# Substitutions in a minibinder against a bacterial integron gene cassette protein

The target is a bacterial integron gene cassette protein.

Target sequence: MILITRSFSKELTSFDSNTRFELITLISKHDRWLSKNFILLKEDGSLLIYKGYLNGKRVRVVVAKTRKGTYVPLEIFKKESRGGYNIRDDYYSPWPIERMEREIAGDLYETWEVES

Starting binder: MKETRIRVRFGNFGLPFPKPEVLEISTDNLEGAIAKLASLKSFLEKSKREGKEKTEEYLVYKFRYDLLESFLKYLIEKKNQ

Modelled complex:
Amino acid sequence: MILITRSFSKELTSFDSNTRFELITLISKHDRWLSKNFILLKEDGSLLIYKGYLNGKRVRVVVAKTRKGTYVPLEIFKKESRGGYNIRDDYYSPWPIERMEREIAGDLYETWEVES
Amino acid sequence: MKETRIRVRFGNFGLPFPKPEVLEISTDNLEGAIAKLASLKSFLEKSKREGKEKTEEYLVYKFRYDLLESFLKYLIEKKNQ
């Protein structure tokens, strides 16, 4: 299951349709897509935090995975919009996780499930 | 052939519109997804003619359209496997 929070959805609408399509389509294939294009950054409590790349590595995305296999995209941004910012192994920002938790508790999210 | 199903809860992100909606689509009933896409496209085109393409409501409906289009393409691929 994939959870798209209100904050993430708002950031996502500022990207072109190809970037949105790539994220949504590939995240629905989650385990195969994660192994191909994502790097595990850290474990934060019960969450696994990954970084990934879209649109020929011009776009960065951070995704949380729960123990039950729910995926929650946390951040999306263009590389150039952060001066070449590189998400390092020492990623310590708690703010996106705290915001995700508040928005989920407030029912400010969308869900989608793919079964086959 | 296995049925592939996608269940989507479309939220409204705290806006008064559009209303939250649950949609289920599958390889066994692509017609429902096609009809929903056509309805969304008609609404978006009308809204654009009315100059509403920068409103939050338009952006939510645009997001739903793009998402559903992506899922329809995915289901078509699965059906052809």
């Amino acid at each position: 299951m994939i959870l798209i929070t209100r904050s993430f959805s708002k950031e996502l609408t500022s990207f072109d349709s190809n970037t949105r399509f790539e994220l949504i389509t590939l995240i629905s294939k989650h385990d195969r897509w994660l192994s191909k294009n994502f790097i595990l950054l850290k474990e934060d409590g019960s969450l696994l935090i990954y970084k990934g790349y879209l649109n020929g590595k011009r776009v960065r995305v951070v995704v949380a995975k729960t123990r039950k296999g729910t995926y929650v995209p946390l951040e999306i941004f263009k590389k150039e919009s952060r001066g070449g910012y590189n998400i390092r192994d020492d990623y310590y920002s708690p703010w996106p996780i705290e915001r995700m938790e508040r928005e989920i508790a407030g029912d400010l999210y969308e869900t989608w499930e793919v079964e086959s | 052939m296995k049925e592939t199903r996608i269940r989507v809860r479309f939220g409204n992100f705290g806006l008064p519109f559009p209303k939250p909606e649950v949609l289920e689509i599958s390889t066994d009933n692509l017609e429902g997804a096609i009809a929903k896409l056509a309805s969304l496209k008609s609404f978006l085109e009308k809204s654009k003619r009315e100059g509403k393409e920068k409103t939050e409501e338009y952006l939510v409906y645009k997001f739903r359209y793009d998402l559903l289009e992506s899922f329809l393409k995915y289901l078509i691929e699965k059906k052809n496997q």

All structures and outcomes described here are computed predictions, not experimental measurements.

## K62V/S70D

In the binder's second helix, Lys62 sits near the like-charged target Arg20, and Ser70 rests against target Phe21. With K62V/S70D, the complex is predicted to form about as readily, so the starting design remains the incumbent.

Val62 makes no lasting contact, while Asp70 forms a salt bridge with target Arg20. Salt bridges also appear elsewhere, but binder Lys73 leaves target Phe21. The gains and losses may cancel.

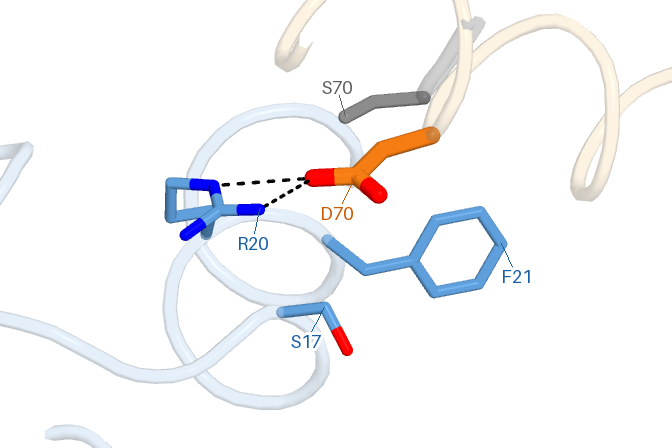
S70D beside target Ser17, Arg20 and Phe21, with the old side chain gray, the new one orange and target residues blue. Each close-up shows one of several predicted models, with close polar atoms joined by dashes; some don't hold up in repeat predictions, and the text doesn't count them.

## R5Y/Y74W

Binder Arg5, in the first strand, shares a backbone hydrogen bond with target Glu115, and the helix residue Tyr74 touches target Val114. The R5Y/Y74W mutant is predicted to perform on par with the incumbent and is not kept.

Tyr5 preserves the backbone bond and leans on target Glu115, while Trp74 reaches target Phe21 as well as Val114. The added contacts bring no evident benefit.

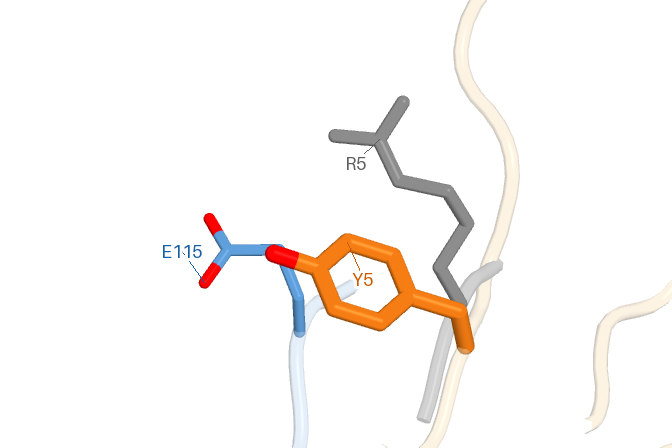
R5Y beside target Glu115.

## R5M/R7Q

Binder Arg5 and Arg7 pair through their backbones with target Glu115 and Glu113. Consider R5M/R7Q, which tends to worsen predicted binding and is dropped.

The mutant cannot be placed reliably on the target. Backbone pairing does not require arginine, so the cost may lie in removing positive charge beside an acidic strand.

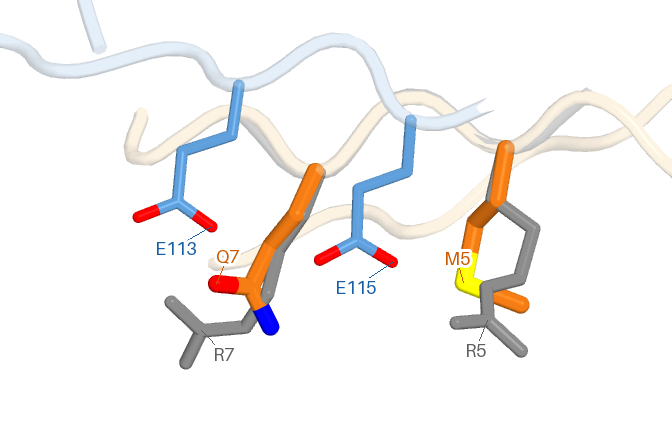
R5M/R7Q with target Glu113 and Glu115.

## G14V

Gly14, in a binder loop, only grazes target Leu108. Should G14V be adopted, the target is expected to be held more weakly, so glycine stays.

No dependable bound arrangement emerges. The loop may need a backbone shape, or a close approach, that glycine allows and branched valine does not.

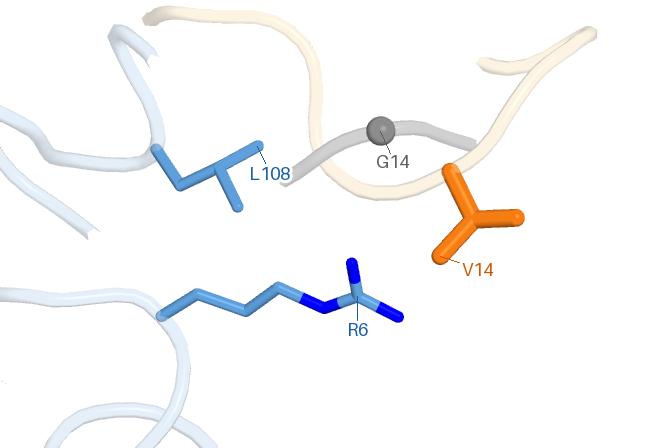
G14V near target Arg6 and Leu108.

## F10K

Phe10, in the binder's first strand, has marginal contact with target Glu110. F10K probably impairs binding, according to the prediction, and is set aside.

Although lysine might seem suited to a nearby glutamate, the binder's position becomes uncertain. Phenylalanine's hydrophobic bulk may support the binder's own structure, since its faint target contact does not explain the loss.

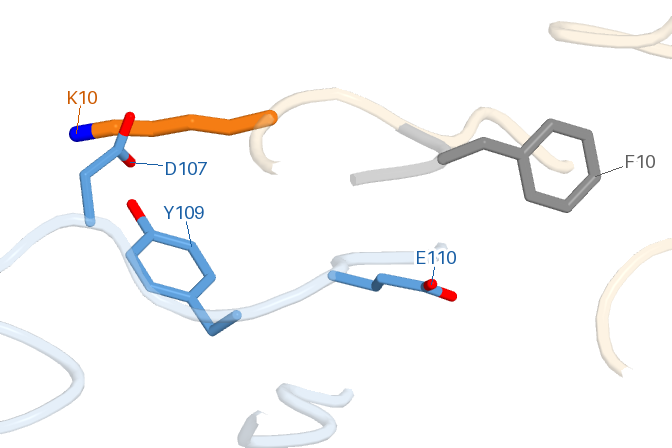
F10K near target Asp107, Tyr109 and Glu110.

## D66N/F71Y

On the binder helix, Asp66 forms a salt bridge with target Arg20, and Phe71 lies against target Ile24 and Trp112. If the binder undergoes D66N/F71Y, the complex is predicted to form far less readily. The incumbent stands.

The new contacts cannot be read with confidence. Asparagine removes the bridge's negative charge, and tyrosine brings a hydroxyl to a hydrophobic patch. Either could be responsible.

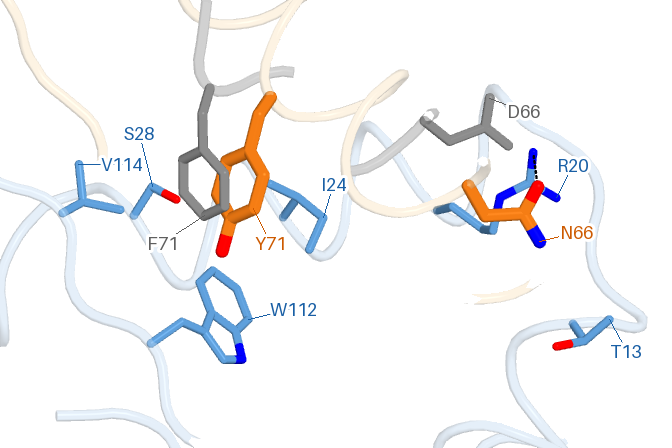
D66N/F71Y among target Arg20, Ile24, Trp112 and their neighbours.

## S70I/F71I

Binder Ser70 touches target Phe21, next to where Phe71 meets target Ile24 and Trp112. The S70I/F71I mutant performs worse than the incumbent in the prediction and is discarded.

Its docking is unresolved. Isoleucine may fail to fill the space of the aromatic ring, though the substitution at position 70 could also contribute.

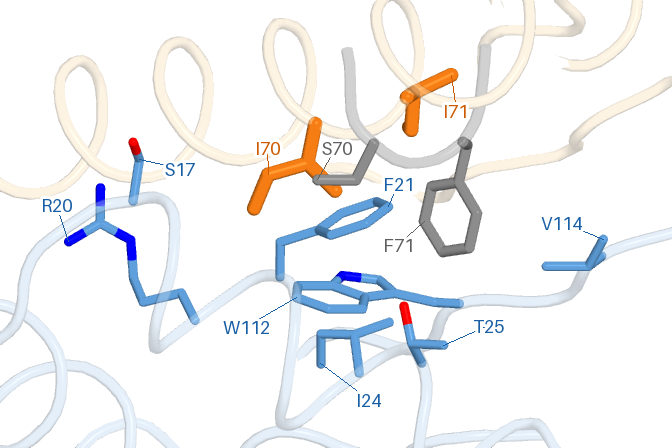
S70I/F71I facing target Phe21, Ile24 and Trp112.

## F10K/F13L

Binder Phe10 brushes target Glu110. Phe13, in the following loop, lies against target Arg6, Tyr109 and Glu110 and makes a backbone hydrogen bond to that arginine. Consider F10K/F13L, which tends to weaken modelled binding and is not retained.

No trustworthy complex results. Because F10K is already unfavourable alone, this mutant says little about leucine at position 13.

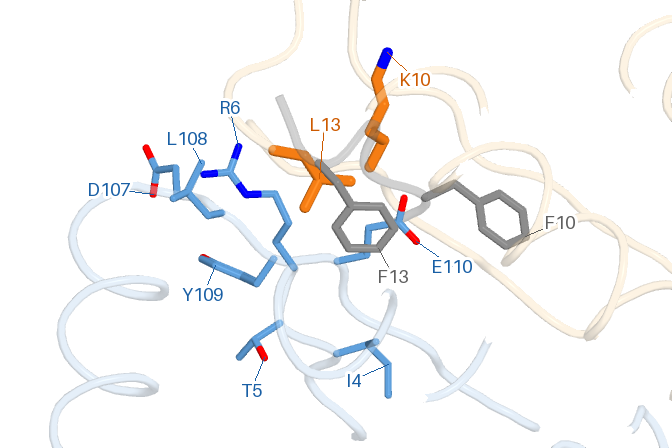
F10K/F13L with target Arg6, Tyr109 and Glu110.

## I6F/K73G

Ile6 on the binder strand contacts target Val114, and Lys73 on the helix contacts target Phe21. Should I6F/K73G be adopted, the predicted hold on the target is weaker, so neither substitution goes forward.

The bound geometry is uncertain. Phenylalanine may crowd the paired strands, while glycine removes a contacting side chain and may loosen the helix.

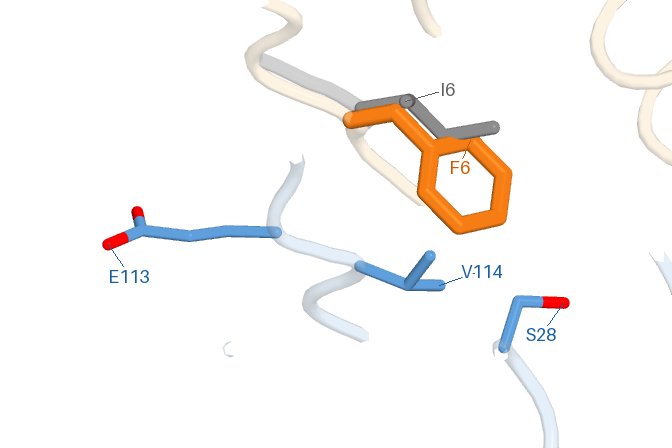
I6F near target Ser28, Glu113 and Val114.

## R9N/Y74F

Binder Arg9 pairs its backbone with target Thr111, and Tyr74 touches target Val114. R9N/Y74F probably improves binding, as modelled, and the mutant becomes the incumbent.

Asn9 keeps the strand pairing and adds a hydrogen bond to target Thr111. Phe74 contacts Phe21, Ile24, Thr25 and Ser28 on the target helix, along with Val114. Losing the hydroxyl may let the ring settle into this largely nonpolar site, but the two substitutions cannot be credited separately.

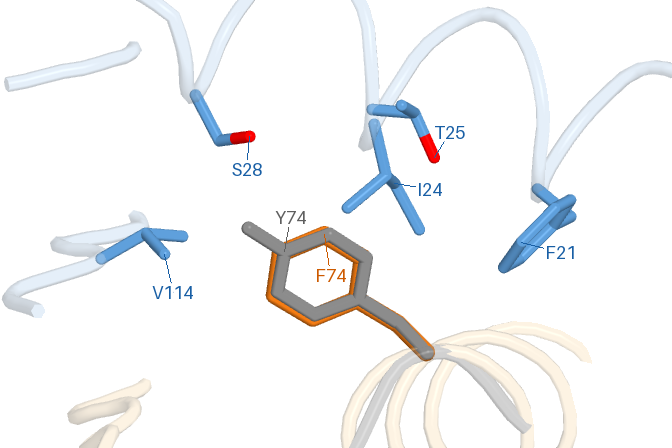
Y74F among target Phe21, Ile24, Thr25, Ser28 and Val114.

## L67W/S70R

In the incumbent's helix, Leu67 rests on target Trp112, and Ser70 now hydrogen-bonds to target Arg20. With L67W/S70R, the complex is expected to form much less readily, and the mutant is rejected.

It finds no convincing placement. Tryptophan may be too bulky here, and Arg70 would bring positive charge close to target Arg20.

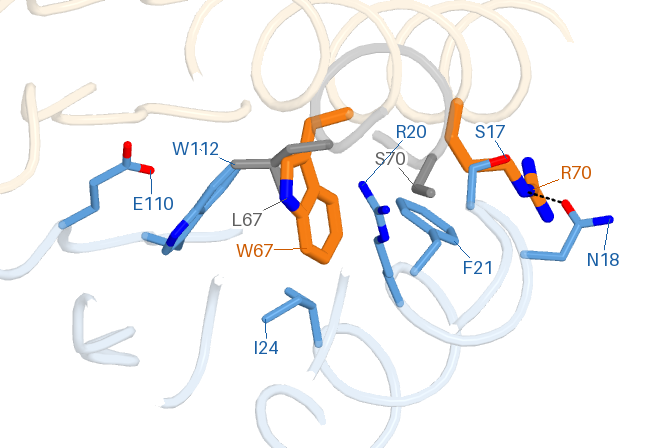
L67W/S70R facing target Arg20, Phe21, Glu110 and Trp112.

## R5N/E56V

Binder Arg5 pairs with the backbone of target Glu115, and the helix residue Glu56 forms a salt bridge with target Arg6. The R5N/E56V mutant is computed to perform far worse than the incumbent and is dropped.

Asn5 retains the backbone bond, but Val56 scarcely reaches target Arg6, and binder Phe74 leaves target Val114. Losing the Glu56 bridge is a plausible cause despite new bridges elsewhere, although R5N may share the blame.

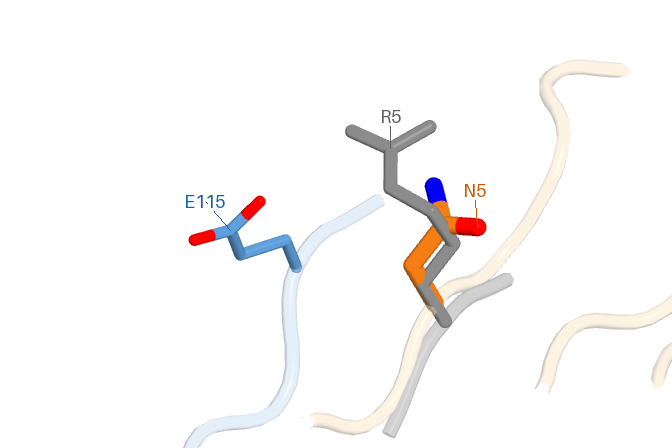
R5N beside target Glu115.

## L67Y

Binder Leu67 sits against target Trp112. Consider L67Y, which tends to improve predicted binding and is carried forward.

Tyr67 keeps that contact and extends to target Leu12 and Arg20. Binder Val8 also meets target Trp112, while Lys73 loses a hydrogen bond to target Asn18. The gain belongs to this substitution alone, probably because the ring covers more of the surface between the target's helices and strand.

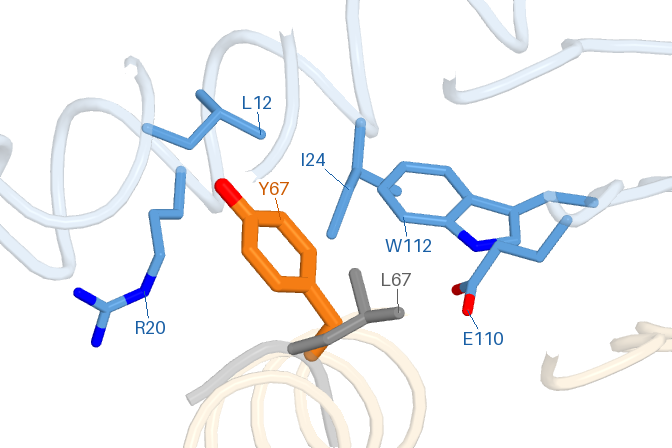
L67Y among target Leu12, Arg20, Ile24, Glu110 and Trp112.

## F10M/K73R

Binder Phe10 only skims target Glu110, and Lys73 lies against target Phe21. Should F10M/K73R be adopted, the target is predicted to be held more tightly. This mutant takes over as incumbent.

Met10 remains peripheral, whereas Arg73 keeps the Phe21 contact and hydrogen-bonds to target Asn18. Binder Tyr67 trades target Leu12 for contact and a hydrogen bond with target Glu110. These polar bonds may explain the gain, with methionine preserving a hydrophobic character that lysine lacks, but neither substitution is tested alone.

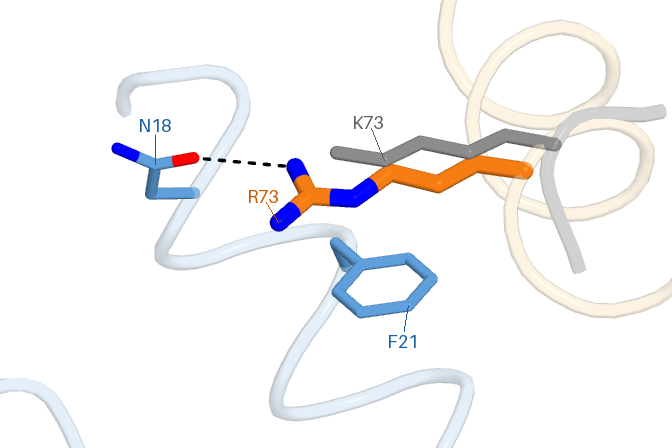
K73R beside target Asn18 and Phe21.

## F17S/D66I

Binder Phe17, in a loop, has no persistent target contact, while Asp66 lies against target Arg20 and forms a salt bridge with it. F17S/D66I probably impairs binding, by the prediction, and is not kept.

Ser17 likewise makes no steady contact. Ile66 touches target Thr13 and Arg20 without pairing charges, and binder Glu56 loses its bridge to target Lys10. The missing bridges may outweigh the new packing, though Ser17 could also unsettle the binder's fold.

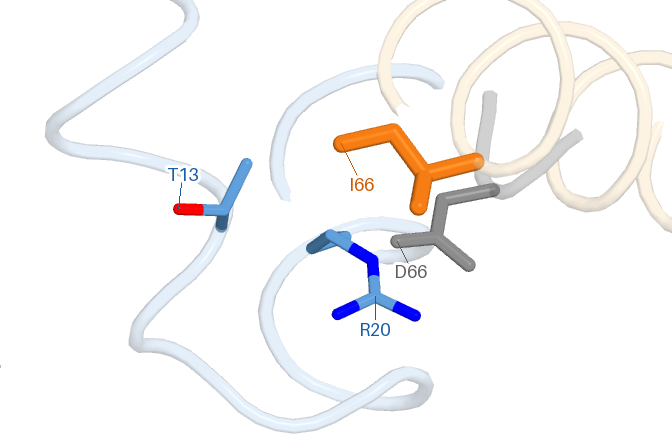
D66I beside target Thr13 and Arg20.

## T4F/S70I

The binder loop residue Thr4 lightly touches target Val114, Glu115 and Ser116, and Ser70 contacts target Phe21 and Ile24. The T4F/S70I mutant is predicted to fare worse than the incumbent, which stays.

Phe4 lies against target Val114 and Ser116, and Ile70 adds target Arg20 to its contacts, while binder Phe74 loses target Ser28. Crowding along the helix is possible, but the contacts do not clearly explain the decline.

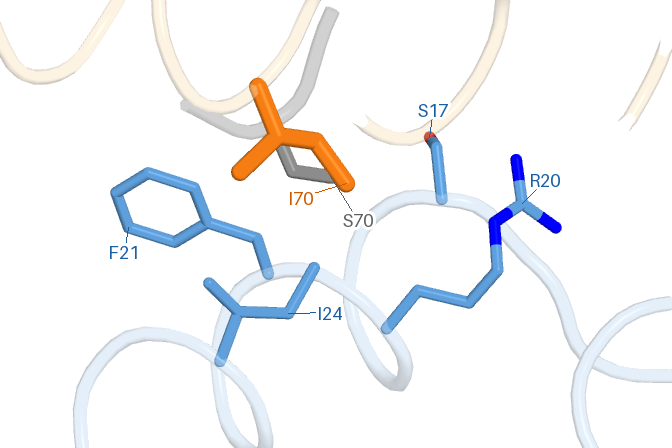
S70I among target Ser17, Arg20, Phe21 and Ile24.

## The final design

The best design overall carries R9N/F10M/L67Y/K73R/Y74F. It is predicted to bind far better than the starting binder, with a confidently modelled interface.

Final binder: MKETRIRVNMGNFGLPFPKPEVLEISTDNLEGAIAKLASLKSFLEKSKREGKEKTEEYLVYKFRYDYLESFLRFLIEKKNQ

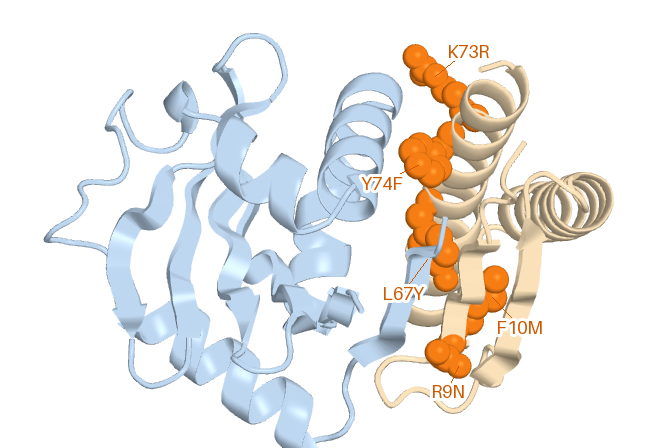
The final complex, with the target pale blue, the binder pale orange and side chains that differ from the start as orange spheres.

## What this target wants from a binder

The predictions favor a strand whose positions 5, 7 and 9 pair with the backbones of target Glu115, Glu113 and Thr111. Arginines suit the two glutamates, and asparagine adds a bond to the threonine. Between them, binder Ile6 and Val8 cover target Val114 and Trp112. In the following loop, the favored design keeps Gly14 and sets Phe13 against target Arg6 and Tyr109.

On the binder helix, the predictions favor aromatic residues at 63, 67, 71 and 74, covering the surface around target Trp112, Ile24 and Thr25. Tyr67 has the most direct support. Charged residues border this patch: Glu56 pairs with target Arg6 and Lys10, Asp66 with target Arg20, and Arg73 bonds to target Asn18.

The predictions disfavor lysine at binder position 10 and valine at 14. On the weaker evidence of paired substitutions, they also argue against removing the acids at 56 or 66, losing both Arg5 and Arg7, replacing Phe71, or putting isoleucine or arginine at 70.